# A Minibinder Against a Cobalamin B12-Binding Domain Protein

The starting design is a 75-residue minibinder that rests two helices, and the loop between them, against a cobalamin B12-binding domain protein. Nobody has measured binding here; every structure and outcome is a computed prediction.

Target sequence: MEKKIKVIMVKLGLDIHWRGALVVSKMLRDRGMEVVYLGNLFPEQIVQAAVQEGADVVGLSTLGGNHLTLGPKVVELLRAKGMEEVLVIMGGVIPEEDVPALKEAGIAEVFGPETPIDAIESFIRSRFPDRD

Starting design: SSEDEEFVKQAIKNLKQLKDNEDRKVAAEIIDQRIKYMPKLELSEKEFEEFVKELREVKEELLRLLEEAKKAENQ

Modelled complex:
């Protein structure tokens, strides 16, 4: 049996409005991914969790507005640990003008709040074609 | 709601476990702004007041730890 895609889902930093991340976690799990929802974590905590879980994907959920500071730090810390192959995605209410900077920093994709789960699933699966 | 209460409890626990000083600094800078948004959670007035108090105590502890780290860097 081929290994499932392993996703950790977090609320980036301290973001209090957020049930969407839990819903997305459940929906991806129903689509056959192994998903762990870890609540509110800061970048160093996120990266330590990614190491401990053997994560393929780190999902960063935010409505809080610290995405330009915290998101790039997650990518930087993963790179420093030699984990450049981990897919970092971001979702929530993120200003369109900030998306280019996030992608330049290594956030692979930024999803708006109305993005259908099929689009998120397809994006992830496109990066892991050998997985179940 | 019990889900909102558990969410805030877990967030506070994770804040208390922060070890990275840059993360502590960002957390300390944003706690008050996030308290403004807590009324959108389904919490009793007693729960809200207790969580606000605990978040402010966490902020003070984060600031204390950052000050200690600054002193250690100067030695």
């Amino acid at each position: 049996m081929e290994k499932k895609i392993k996703v950790i889902m977090v609320k980036l930093g301290l973001d209090i409005h957020w049930r969407g991340a839990l819903v997305v976690s459940k929906m991806l799990r129903d689509r056959g991914m192994e998903v762990v929802y870890l609540g509110n974590l800061f970048p160093e905590q996120i990266v330590q969790a990614a190491v401990q879980e053997g994560a393929d994907v780190v999902g960063l959920s935010t409505l809080g507005g610290n995405h330009l500071t915290l998101g790039p730090k997650v990518v930087e810390l993963l790179r420093a640990k030699g984990m450049e192959e981990v897919l970092v995605i971001m979702g929530g209410v993120i200003p369109e003008e900030d998306v280019p900077a996030l992608k330049e920093a290594g956030i692979a994709e930024v999803f708006g709040p109305e993005t259908p789960i099929d689009a998120i699933e397809s994006f992830i699966r496109s990066r892991f074609p050998d997985r179940d | 709601s019990s889900e909102d209460e558990e969410f805030v409890k877990q967030a506070i626990k994770n804040l208390k476990q922060l070890k990275d000083n840059e993360d502590r600094k960002v957390a300390a800078e944003i706690i008050d702004q996030r308290i403004k948004y807590m009324p959108k959670l389904e919490l009793s007035e007693k729960e809200f007041e207790e969580f606000v108090k605990e978040l402010r105590e966490v902020k003070e502890e984060l600031l204390r730890l950052l000050e200690e780290a600054k002193k250690a860097e100067n030695q």

On the binder's first helix, E3 and D4 form salt bridges with target R19, while F7 lies against target I16, W18 and N40. Binder L15, L18, V26 and A27 gather around target F42. Nearby, binder D20, E22 and D23 pair with target K73.

## The helices facing target L14 and N40

May I ask whether I30M, on the second helix, is bad news for binding? No, the prediction is good news. Binder I30 only grazes target L14, F42 and N66, whereas methionine settles against all three, probably because its longer, flexible chain spans the gap. Binder R34 also trades a hydrogen bond to target N66 for one to N40 and stops packing against L14, while binder L15 leaves target F42. This candidate becomes the working design.

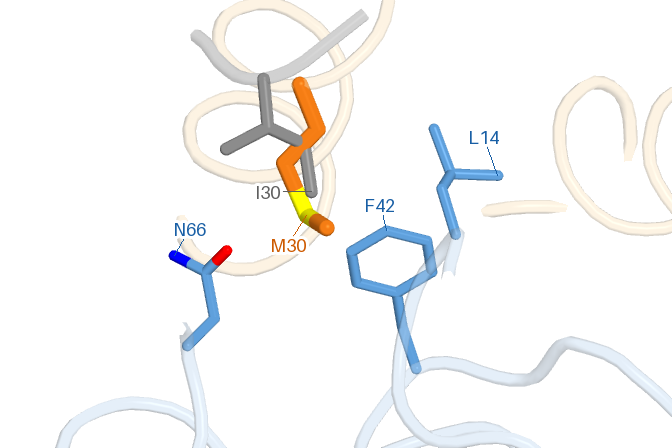
I30M beside target L14, F42 and N66, with the old side chain gray, the new one orange and target residues blue. Throughout, dashed lines are the polar contacts of just the one model drawn; only those that persist from model to model count as bonds in the text.

Which better describes the N14E candidate, a stronger binder than the working design or a weaker one? A far weaker one, as modelled. On the first helix, binder N14 hydrogen-bonds to the backbone of target N40, touches L41 and bonds to Q45 through its own backbone. With glutamate, no reliable arrangement emerges. Its side chain is longer, charged and unable to donate a hydrogen bond, any of which could spoil that fit.

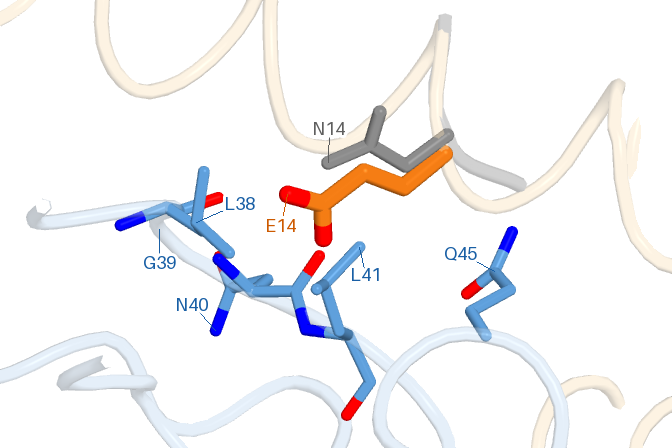
N14E laid onto the earlier design's pose, near target N40, L41 and Q45.

Is the interaction likely to be reinforced by L15W together with M38K? No, it is predicted to be badly undermined. Binder L15, on the first helix, touches target L14, and binder M38, on the second, touches target I16. The candidate cannot be placed with confidence. Extra bulk at one nonpolar contact or charge at the other could be responsible; the pair does not tell us which.

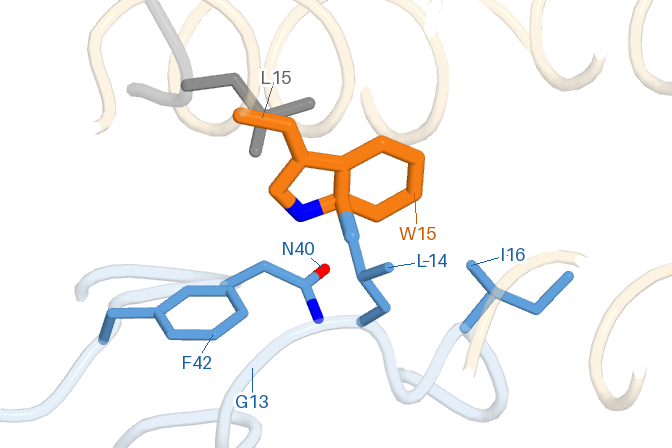
L15W with target L14, I16, N40 and F42.

## The patch around target F42 and its flanks

Do E3D, on the first helix, and V26L, on the second, spell bad news for binding? Yes, very bad news in the prediction. Binder residue 3 keeps its contact with target W18 but loses the salt bridge to R19, plausibly because aspartate is shorter. Binder L26 meets target F42 and L70 as valine does. Elsewhere, binder N14 gains a hydrogen bond to the backbone of target L38, and binder M30 loses target N66. Neither mutation can take the blame alone.

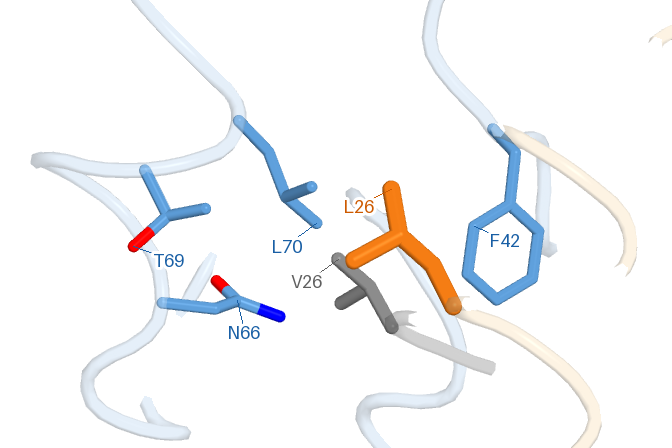
V26L with target F42, N66, T69 and L70.

Does L18T make a stronger binder than the working design, or a weaker one? A much weaker one is expected. From the connecting loop, binder L18 leans on target F42 and Q45; with threonine, the binder finds no convincing position. The smaller, more polar side chain may cover the aromatic ring too poorly.

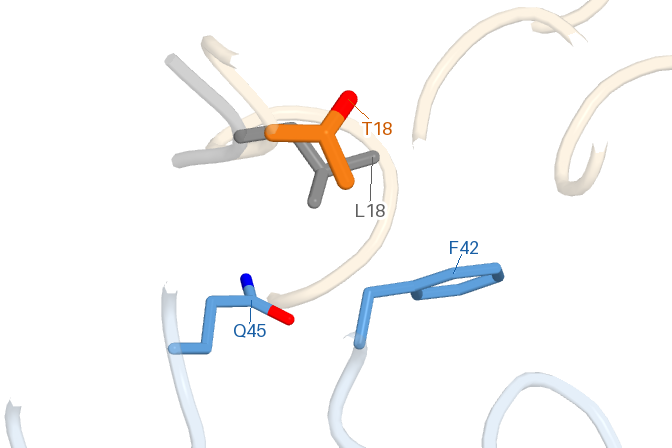
L18T beside target F42 and Q45.

Is L15Y likely to reinforce the interaction? No, the computed interaction is severely undermined. Binder L15 makes a nonpolar contact with target L14, and the tyrosine candidate yields no trustworthy complex. Both aromatic replacements here accompany a steep decline, which suggests limited room, although only tyrosine is tested alone.

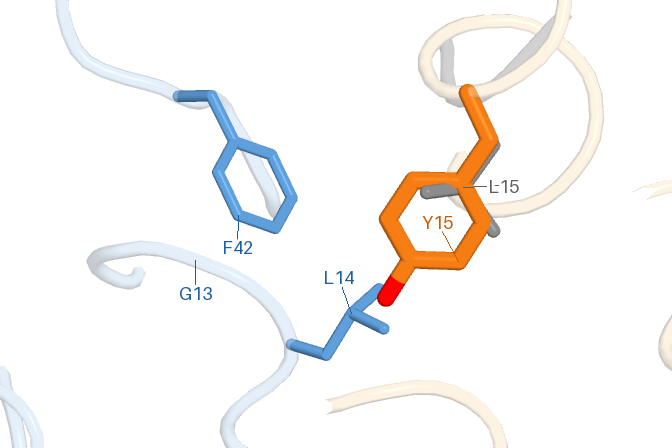
L15Y laid onto the earlier design's pose, near target G13, L14 and F42.

Would you call D20Q bad news for binding? Yes, predicted binding falls sharply. In the loop, binder D20 sits against target E44 and forms a salt bridge with K73. Glutamine remains polar but is longer and uncharged. Losing the attraction to lysine is a reasonable explanation, though the candidate's placement is too uncertain to show new contacts.

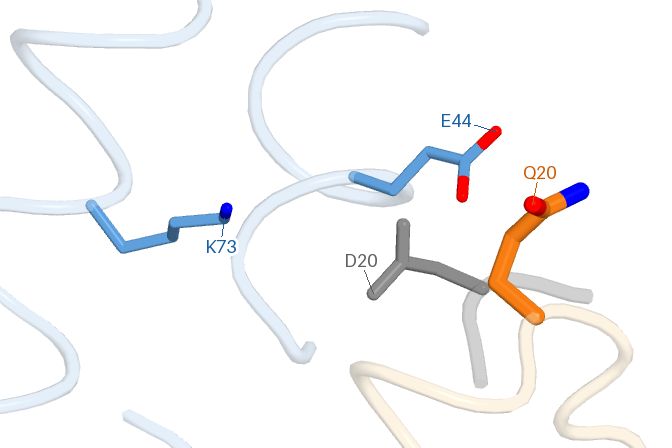
D20Q beside target E44 and K73.

## The second helix and the target stretch from L14 to R19

Which better describes the candidate carrying L18I and R34F, stronger or weaker? Stronger, according to the prediction. Binder I18 keeps target F42 but gives up Q45. On the second helix, binder R34 touches target I16 and hydrogen-bonds to N40 and the backbone of L14; phenylalanine instead lies across target L14, D15 and I16. Binder A11 also loses contact with target N40.

A ring may suit this largely nonpolar stretch better than a charged group does, but the two mutations cannot be credited separately. Both enter the working design.

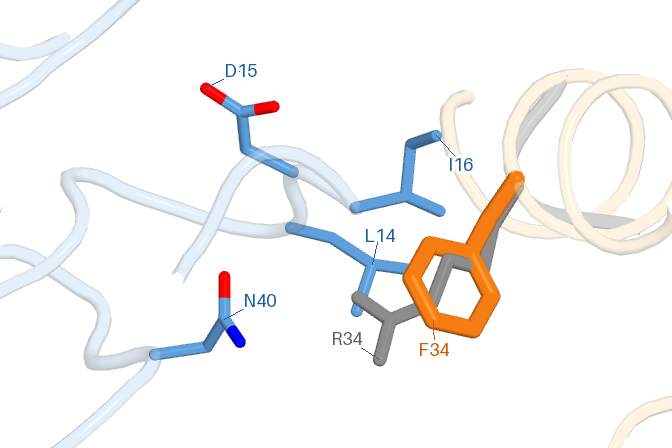
R34F with target L14, D15, I16 and N40.

Should we expect D32K to reinforce the interaction? No, we should expect it to be greatly undermined. Binder D32, on the second helix, has no consistent contact with the target, yet the lysine candidate has no dependable binding position. The contacts do not explain this result.

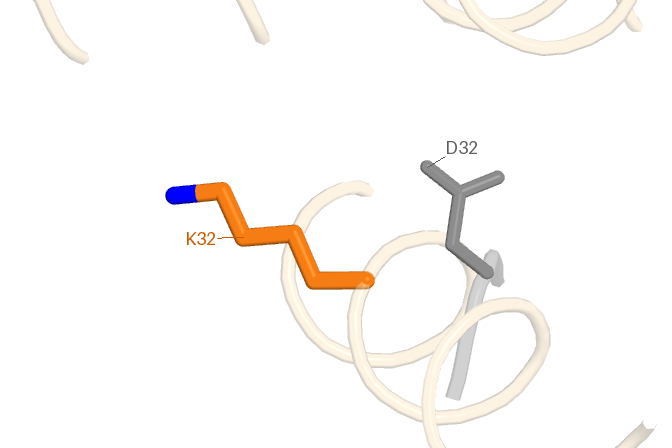
D32K laid onto the earlier design's pose, with no target residue close enough to draw.

Is D4Y, back on the first helix, bad news for binding? Yes, modelled binding is far worse. Binder D4 has a hydrogen bond to target W18 and a salt bridge to R19. Tyrosine touches and hydrogen-bonds to R19, which probably cannot replace the charge pairing. Packing shifts as well: binder F7 moves from target N40 to D15, and binder L15 from target L14 to F42. Binder M30 gains target G13, while binder F34 loses target D15.

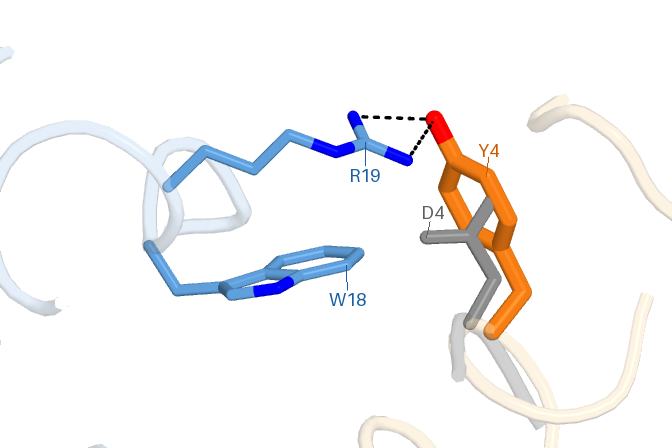
D4Y beside target W18 and R19.

## The center of the interface

Is the D23P candidate a stronger binder than the working design, or a weaker one? Far weaker, by prediction. Early in the second helix, binder D23 touches target F42, hydrogen-bonds to the backbone of E44 and pairs with K73. Proline's side chain can make neither polar interaction and may also disturb the local backbone. That remains an inference, since no credible complex appears.

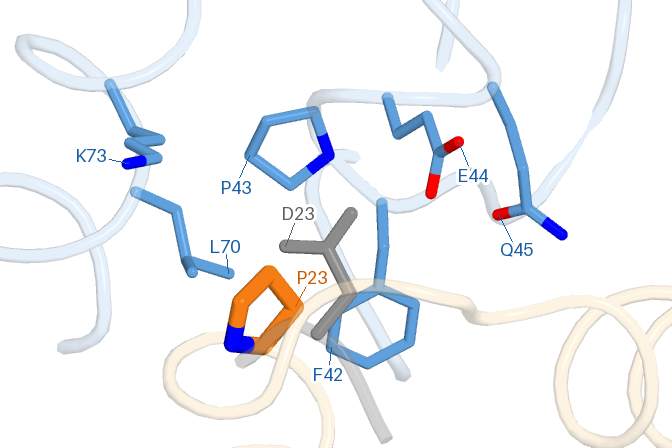
D23P with target F42, E44 and K73 among its neighbors.

Is the interaction likely to be reinforced by M30S? No, it is computed to be heavily undermined. Binder M30 packs against target L14, F42 and N66. Serine retains L14 and hydrogen-bonds to N66, but no longer reaches F42. Since methionine outperforms both isoleucine and serine, a long nonpolar side chain seems to be what this position needs.

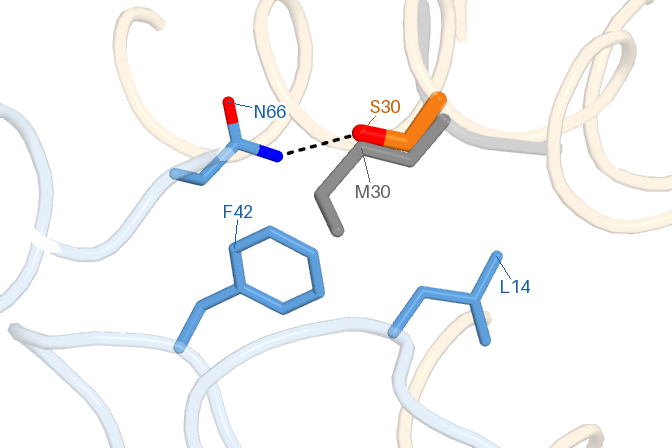
M30S beside target L14, F42 and N66.

Might I ask whether N14Y is bad news for binding? Yes, the predicted loss is large. Binder N14 fits against target N40, L41 and Q45, whereas tyrosine leaves the binder's placement unresolved. Glutamate and tyrosine differ greatly yet fare similarly, suggesting that asparagine's compact amide is what suits the target backbone here.

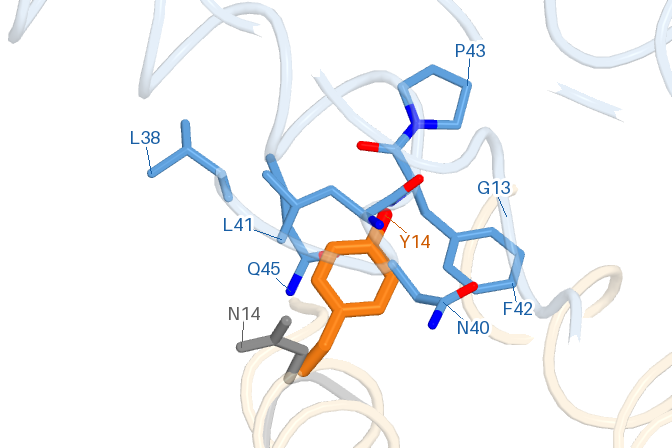
N14Y laid onto the earlier design's pose, near target N40, L41, F42 and Q45.

## Around target I16 and across to F42

Which describes Y37D better, a stronger binder or a weaker one? A stronger one, as computed. On the second helix, binder residue 37 touches target I16 both before and after, so the contacts offer no explanation. A smaller or acidic side chain may simply sit more comfortably here. Y37D joins the working design.

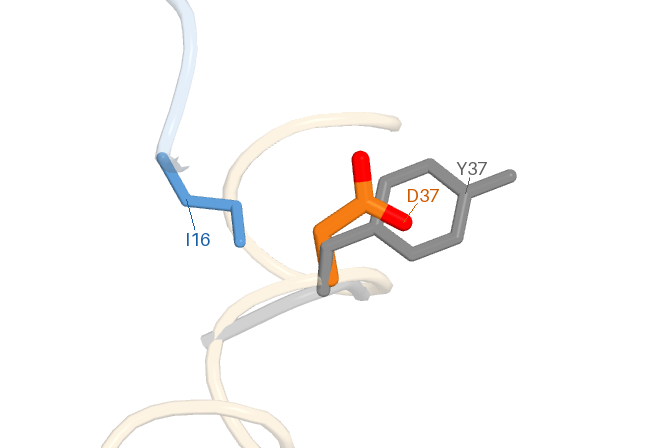
Y37D beside target I16.

Is D37E likely to reinforce the interaction? No, the prediction leaves it about as it is. Binder E37 touches target I16 just as aspartate does, so the position appears to tolerate either length of acidic side chain. The working design keeps D37.

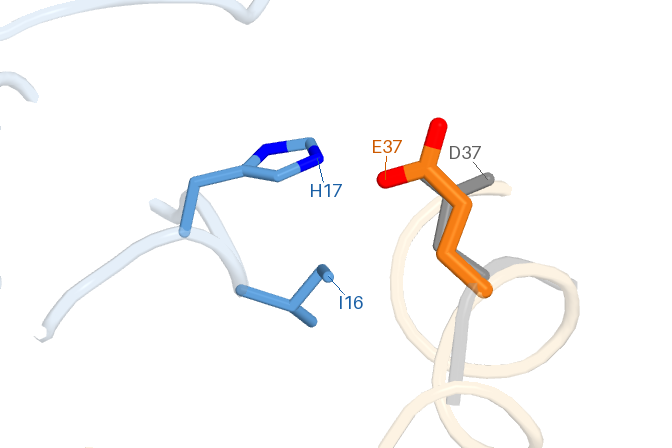
D37E beside target I16 and H17.

Are F7V and I18Y together bad news for binding? Yes, expected binding is much poorer. Binder F7 spans target I16, W18 and N40, but valine reaches only W18. Binder Y18 keeps isoleucine's contact with target F42, adding a hydrogen bond to its backbone and a contact with Q45.

The backbones of binder K19 and D20 gain hydrogen bonds to target E44, but binder D23 now lies close to that residue's like charge, and binder E3 loses its salt bridge to target R19. Lost packing and less favorable charges may outweigh the new bonds, though neither mutation is isolated.

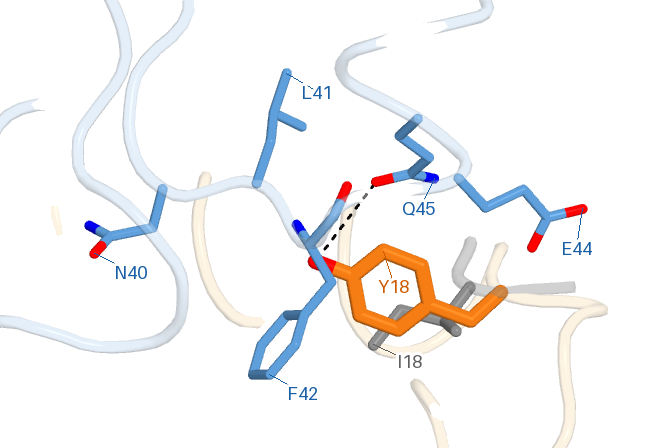
I18Y with target F42, E44 and Q45 among its neighbors.

## The whole interface

The best design carries L18I, I30M, R34F and Y37D. It is predicted to bind far better than the start, and its interface is modelled with confidence.

Final design: SSEDEEFVKQAIKNLKQIKDNEDRKVAAEMIDQFIKDMPKLELSEKEFEEFVKELREVKEELLRLLEEAKKAENQ

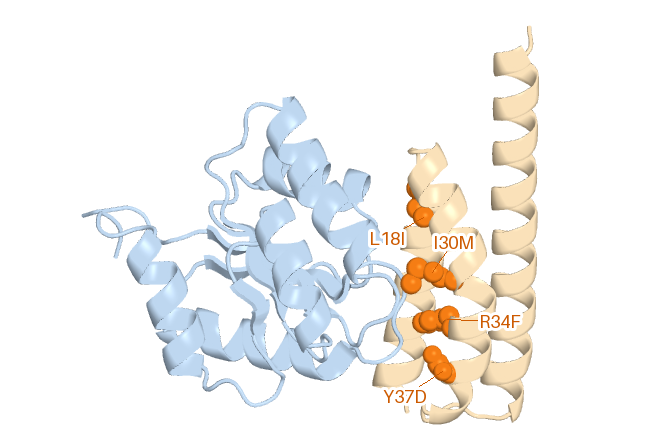
The final complex, with the target pale blue, the binder pale orange and side chains that differ from the start as orange spheres.

What, then, does this target want? The predictions favor nonpolar cover for target L14, I16 and F42. On the binder, that means a long methionine at 30 and leucine at 15, with V26 and A27 alongside. The best design also has phenylalanines at 7 and 34 and isoleucine at 18, although those choices are tested only in paired mutations.

Around that core, the predictions favor a compact amide at binder 14, acids at binder 3 and 4 facing target R19, and acids at binder 20, 22 and 23 facing target K73. Among those acids, single mutations support D4, D20 and D23. Either acid serves at binder 37.

They disfavor aromatic bulk at binder 15, small polar side chains at 18 and 30, proline at 23 and, for reasons the contacts leave open, lysine at 32. They also warn against giving up a salt bridge or the packing on target F42 in exchange for a new hydrogen bond.